# Redesigning a Minibinder Against a Cupin Domain-Containing Protein

The target is a cupin domain-containing protein from an Anaerolineae bacterium.

Target sequence: MSSSAASPYLLFPDLLDLTVEPPQESIISRTLTKDDQLNVTLFSFAAGQALTDHSAASTAIIHILDGEAVIGLGDEKFDLKAGAWIRMEPRLTHSVFATTSLKMLLILLPKTAALKES

Starting binder, the first parent sequence: MSFFEDFEFLLELLEDSLSSYGADEVLMIIHFRGSDGEPYYAIYFRDKNGNEKIMFVDYDGDVLRIKEV

Predicted structure:
């Protein structure tokens, strides 16, 4: 059995082309890539859907690709729209409420902080 | 506890079920506002033969049915 060499890159010419309109009152998630270095998930929210208070052990990045949302970051809330980019340190409580149909990218960066302790 | 952690937990919870149906790659998940006895999740996957299928799962992680795409 031969194994093919992994491609040295992943290319998505337009992430919006990978989105699917979710059914009413639903959220679609699609993992684009997941490995030891990062986990990238594309989310599509129907309007009115939400991710309630959340914190992750990893650094997390939210990038809004299309639509509008209220994003909670700690004790603050922000009305944001397509183009918004947010980096969250580990353990920061956050939430997402889709005020319109929403397409967003979530990137989790599993941590090199463990390497600092060795 | 959080919705993001629920996605990761869901896939871990279903790892044995997905494996038993020959899942090679999970393609996407639809998360519904379900009710008792109805699907909460539709998990689109490709099996080891390249066939695409949908696993319908309730809130507790029990497989309700498998459908060909």

No binding measurements inform this document; its structures and its effects are all computed.

## F4M, I30A and H31D

In the parent sequence, loop residue F4 rests against a largely greasy patch of the target that includes F43, L51 and L106. On strand 1, I30 touches the target's P23 and I28, while H31 pairs backbone to backbone with I27 and hydrogen-bonds to S29. Our calculations indicate that F4M, I30A and H31D together strongly disfavor complex formation with the target, so the parent sequence stays. The variant has no reliable modelled pose, and its new contacts cannot be described. Lost hydrophobic bulk at positions 4 and 30 may contribute, but the three substitutions cannot be separated.

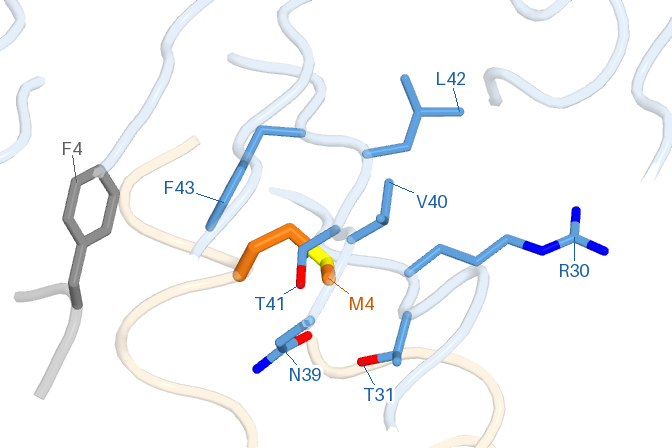
F4M, with the old side chain gray, the new one orange and target residues, including T41 and F43, blue; the variant is laid onto the earlier pose. In every panel, a dashed line is a polar contact in that particular model; the text goes by what most predictions agree on, which may be fewer bonds.

## E5D and R33W

The binder's E5 sits in the N-terminal loop against the target's H54. R33, near the end of strand 1, lies against E25 and pairs with its backbone. For the variant E5D, R33W, predicted target binding is diminished, and the parent sequence is kept. D5 only grazes H54 and its neighbors. W33 still touches E25 and gains a hydrogen bond to Q49, yet I30 loses P23. One plausible factor is that tryptophan removes a positive charge beside the acidic E25, though E5D may share the blame.

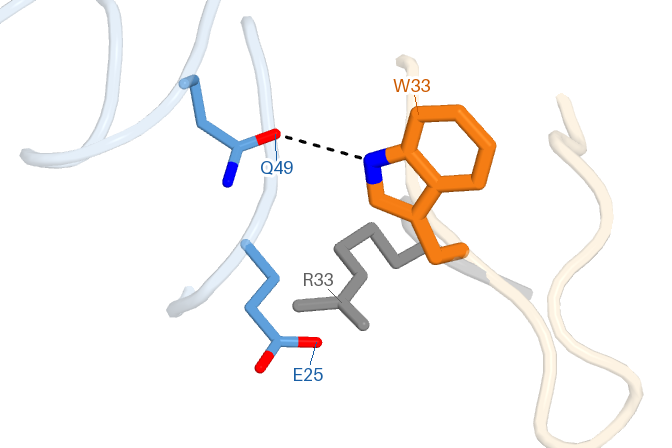
R33W beside the target's E25 and Q49.

## S35K and K53F

S35 is in a loop and K53 on strand 3, and neither has a steady contact with the target. Following S35K and K53F, the complex with the target is predicted to be about equally stable, and the parent sequence does not change. The new side chains also stay clear of the target, which probably explains why so large a change in character matters so little here.

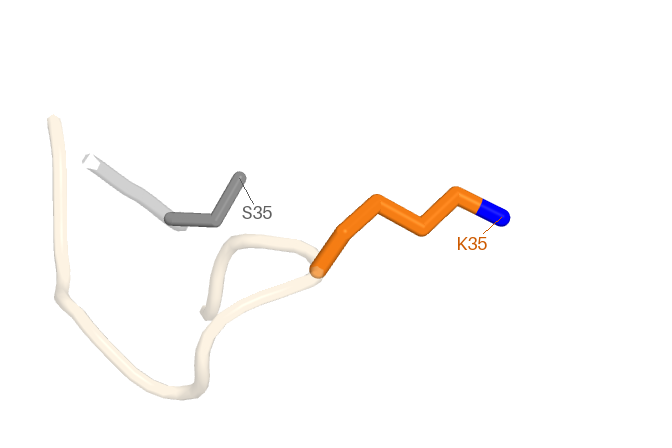
S35K, with the old binder laid onto the new pose; no target residue is close enough to be drawn.

## F4W and E8D

F4 returns, still against the target's F43, L51, H54, H94, M104 and L106. E8, on helix 1, makes only slight contact with L108. By prediction, F4W and E8D may render the binder about as potent at binding the target as the parent sequence, which is retained. W4 touches the same six residues, while D8 loses its slight contact. Tryptophan is also large and aromatic, so it likely fills the role of phenylalanine.

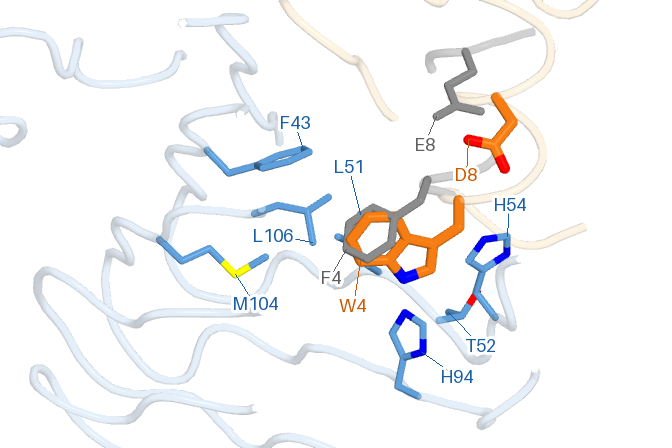
F4W and E8D near target residues that include F43, L51, H54 and L106.

## S2Y and M28S

The binder's S2, in the N-terminal loop, hydrogen-bonds to the target's H54. M28, on strand 1, lies against I28 and R30. Status of S2Y with M28S: predicted affinity is diminished versus the parent sequence, which remains in place. No trustworthy pose emerges, so the new contacts are unknown. Serine is probably too small to replace methionine's packing, but the part played by S2Y remains unresolved.

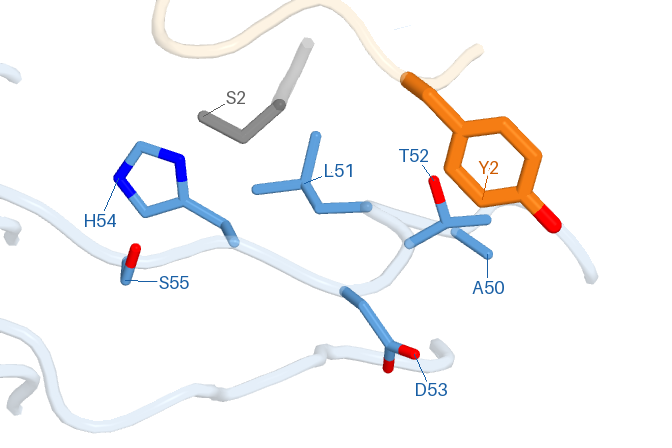
S2Y near the target's D53, H54 and S55, laid onto the earlier pose.

## F4Q and I29H

Here F4 changes again, with its six target neighbors as before, alongside I29, whose backbone pairs with that of the target's S29 on strand 1. Our calculations indicate that F4Q and I29H strongly disfavor complex formation with the target, and the parent sequence stands. The model again settles on no dependable pose. Polar glutamine is likely a poor substitute for an aromatic ring on this mostly greasy patch, although I29H could be equally responsible.

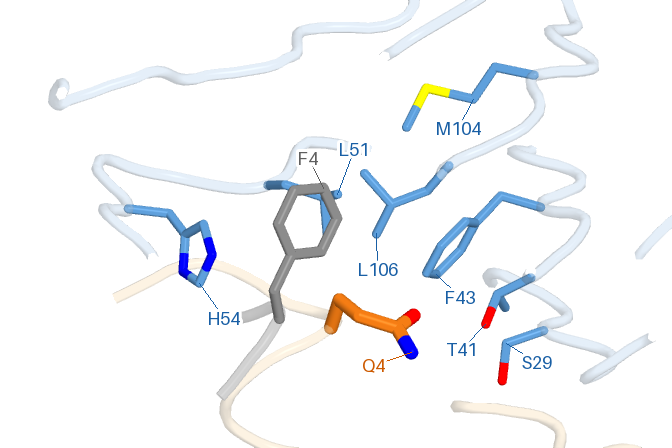
F4Q among target residues that include F43, L51, M104 and L106, laid onto the earlier pose.

## E5N and H31R

E5 touches the target's H54; H31 pairs with the backbone of I27 and hydrogen-bonds to S29. For the variant E5N, H31R, predicted target binding is enhanced, and it becomes the new parent sequence. The binder shifts in its pose. N5 hydrogen-bonds to H54 and to the backbone of S55, while R31 keeps its I27 pairing and hydrogen-bonds to Q49 and to the backbone of A50. These new polar contacts probably outweigh the loss of I30's contact with P23 and R33's backbone pairing with E25. The two substitutions arrive together, so neither earns sole credit.

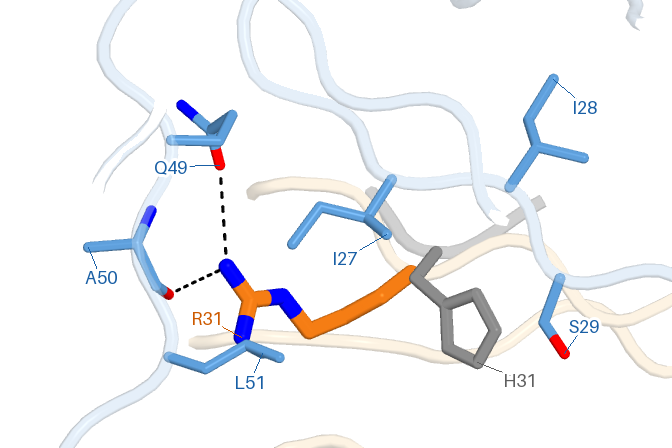
H31R near the target's I27, S29, Q49 and A50.

## F3Y and F7L

In the shifted pose, the binder's F3 lies against the target's F43 and L51, and F7, on helix 1, against S29 and F43. Following F3Y and F7L, the complex with the target is predicted to be less stable, so the parent sequence holds. The pose moves again: Y3 loses steady contact, L7 keeps only F43, and S2 leaves H54. Leucine lacks phenylalanine's aromatic ring, which may weaken the helix's hold, but the effect of F3Y is not isolated.

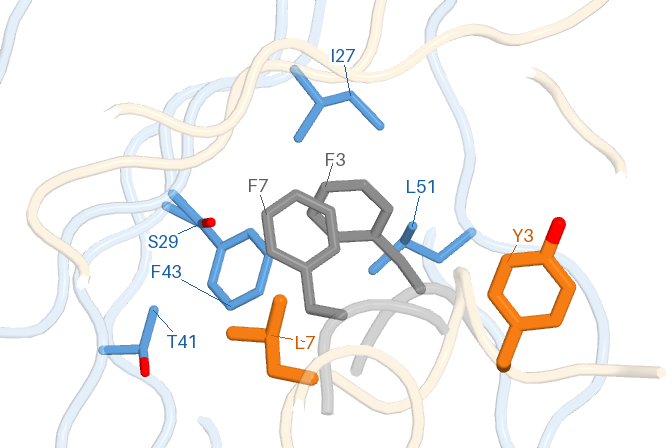
F3Y and F7L near the target's S29, F43 and L51.

## L14V and L27Y

L14, on helix 1, has no steady target contact. L27, on strand 1, only brushes the target's R30 and T31. By prediction, L14V and L27Y may render the binder more potent at binding the target than the parent sequence, and this variant takes its place. The pose shifts, and Y27 now pairs backbone to backbone with T31, while V14 remains away from the target. The added strand pairing is a likely contributor, though L14V has not been tested apart.

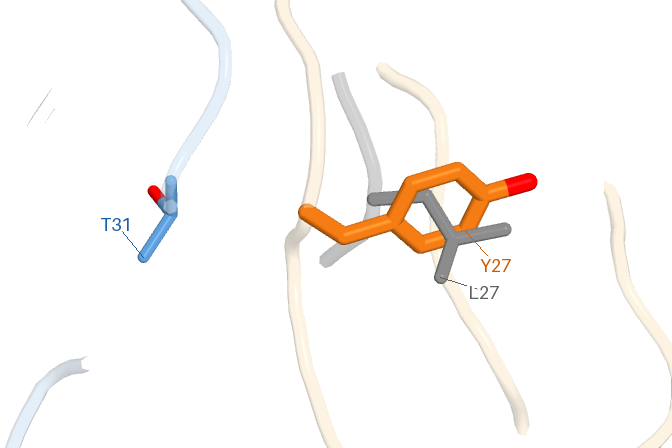
L27Y beside the target's T31.

## F3L, V26A and I29T

In the new parent sequence, F3 only skims the target's H54, S55 and A56, V26 skims T31, and I29 pairs with the backbone of S29. Status of F3L, V26A and I29T: predicted affinity is diminished versus the parent sequence, which is kept. The pose shifts and L3 loses its slight contacts, but A26 and T29 retain theirs. Smaller hydrophobic surfaces may be a factor; the contacts alone do not settle which substitution matters.

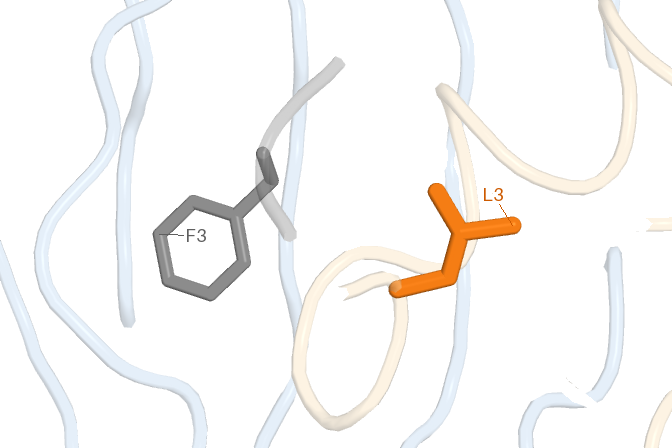
F3L, with the old binder laid onto the new pose; no target residue is close enough to be drawn.

## M1E, F32D and R33T

M1 is free of the target, and F32 lightly touches E25 and S26. R33 now forms a salt bridge with the target's E25. Our calculations indicate that M1E, F32D and R33T strongly disfavor complex formation with the target, leaving the parent sequence unchanged. No reliable pose is available. The likely problem is charge: R33T removes E25's positive partner, while F32D places a negative residue nearby.

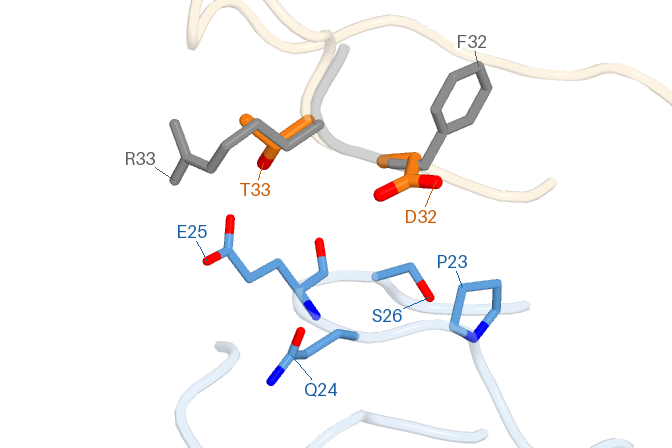
F32D and R33T near the target's E25 and S26.

## M28E, D60K and E68P

M28 lies against the target's I28. D60, in a loop, and E68, on strand 4, have no steady contact with the target. For the variant M28E, D60K, E68P, predicted target binding is enhanced, and it becomes the parent sequence. E28 still touches I28 and adds a salt bridge with R30, while K60 and P68 remain off the interface. The opposite charges at E28 and R30 offer a likely reason, although the other two substitutions could contribute indirectly.

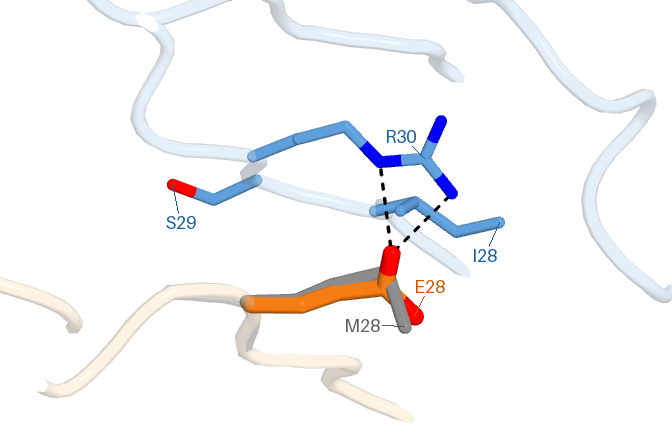
M28E near the target's I28 and R30.

## N5Q, F7Y and Y27T

N5 now rests against the target's L51, F7 touches I27, S29, F43 and L51, and Y27 pairs with the backbone of T31. Following N5Q, F7Y and Y27T, the complex with the target is predicted to be less stable, and the parent sequence remains. In a shifted pose, Q5 gains backbone hydrogen bonds with T52 and D53, and T27 keeps its pairing. However, Y7 retains only F43, and R31 no longer lies against I27. The added hydroxyl at position 7 may suit this greasy pocket poorly, but three substitutions changed at once.

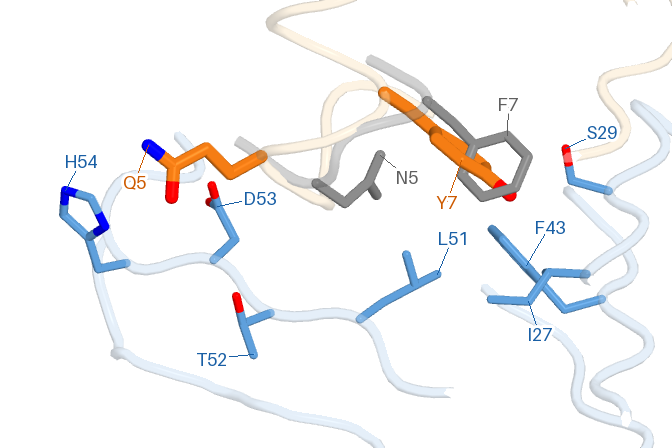
N5Q and F7Y near target residues that include F43, L51, T52 and D53.

## F4R and I29L

Since the pose shifts, F4 has only slight contact with the target's H54. I29 still pairs with the backbone of S29. By prediction, F4R and I29L may render the binder less potent at binding the target than the parent sequence, which stays. R4 grazes H54 and S55, and L29 keeps its backbone pairing. These nearly unchanged contacts do not explain the loss.

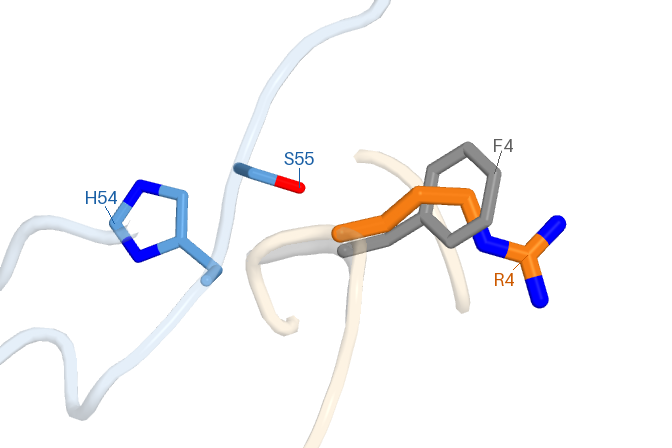
F4R near the target's H54 and S55.

## F3H, N5H and R31E

The binder's F3 pairs with the backbone of the target's S55, and N5 touches L51. R31 pairs with I27 and hydrogen-bonds to Q49 and to the backbone of A50. Status of F3H, N5H and R31E: predicted affinity is greatly diminished versus the parent sequence, which is retained. There is no dependable pose to inspect. Reversing the charge at position 31 probably disrupts arginine's contacts, though the loop substitutions may add to the damage.

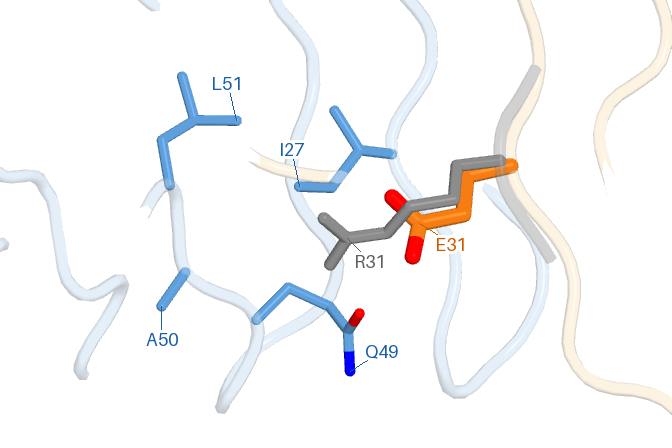
R31E near the target's I27, Q49 and A50, laid onto the earlier pose.

## F3H, N5F and R33H

F3 and N5 make the same contacts with S55 and L51, while R33 holds its salt bridge with the target's E25. Our calculations indicate that F3H, N5F and R33H disfavor complex formation with the target, so the parent sequence persists. H3 loses its pairing, F5 moves to H54, and F7 gives up L51. H33 hydrogen-bonds to the backbone of E25 but has no salt bridge. Histidine is usually mostly uncharged near neutral pH, so a weaker charge attraction is one likely cause.

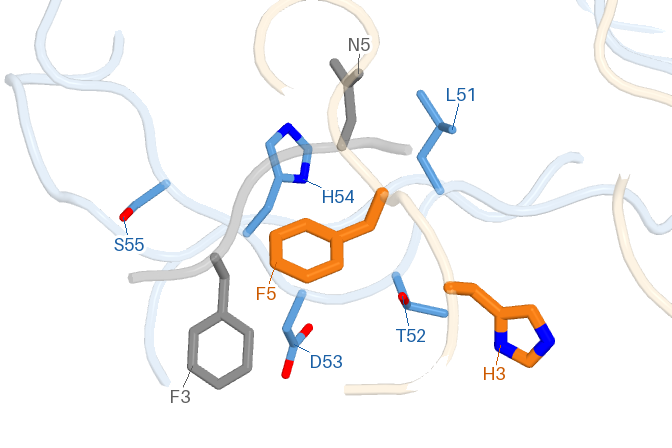
F3H and N5F near the target's L51, H54 and S55.

## F3Y, V26N and I29E

F3 again pairs with S55, V26 barely reaches T31, and I29 pairs with the backbone of the target's S29. For the variant F3Y, V26N, I29E, predicted target binding is greatly diminished, and the parent sequence is not replaced. No reliable pose results. Exchanging hydrophobic V26 and I29 for polar and charged residues may destabilize the strand, but the contributions cannot be divided.

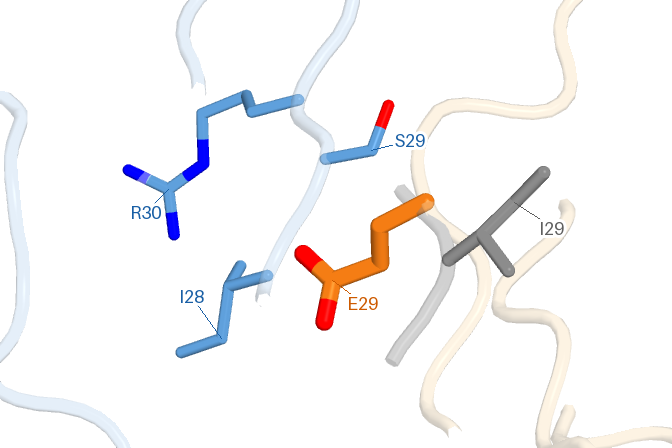
I29E near the target's I28, S29 and R30, laid onto the earlier pose.

## The best design

The overall best is the parent sequence established with M28E, D60K and E68P. It also carries E5N, H31R, L14V and L27Y, and it is predicted to bind far better than the starting binder.

Final binder: MSFFNDFEFLLELVEDSLSSYGADEVYEIIRFRGSDGEPYYAIYFRDKNGNEKIMFVDYKGDVLRIKPV

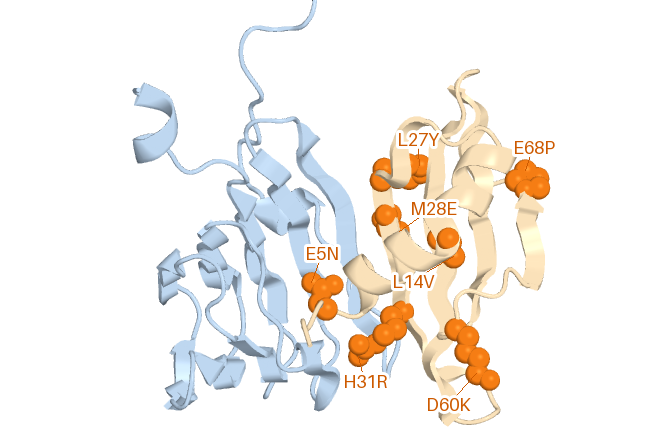
The whole final complex, with the target pale blue, the binder pale orange and the side chains that differ from the start shown as orange spheres.

## What this target wants from a binder

The predictions favor a binder strand that pairs with the target's edge from I27 to T31, with charges matched along it. Position 33 favors arginine facing E25; tryptophan, threonine and histidine all appear in weaker variants. Position 31 favors arginine, which reaches Q49 and A50, and both acids tried there accompany large losses. Position 28 favors glutamate opposite R30, whereas serine fares worse. Tyrosine suits position 27, and isoleucine is best kept at 29, even though its contacts do not show why.

Around the target's F43 and L51, the predictions favor phenylalanine at position 7 over leucine or tyrosine. Position 4 tolerates tryptophan in the original pose, but methionine, glutamine and arginine accompany losses. Phenylalanine at 3 and asparagine at 5 remain the preferred loop residues. Most of these lessons come from combined substitutions, so they are leanings rather than rules. The clearest cautions are to avoid acids at positions 31 and 32, and to avoid giving up the positive charge facing E25.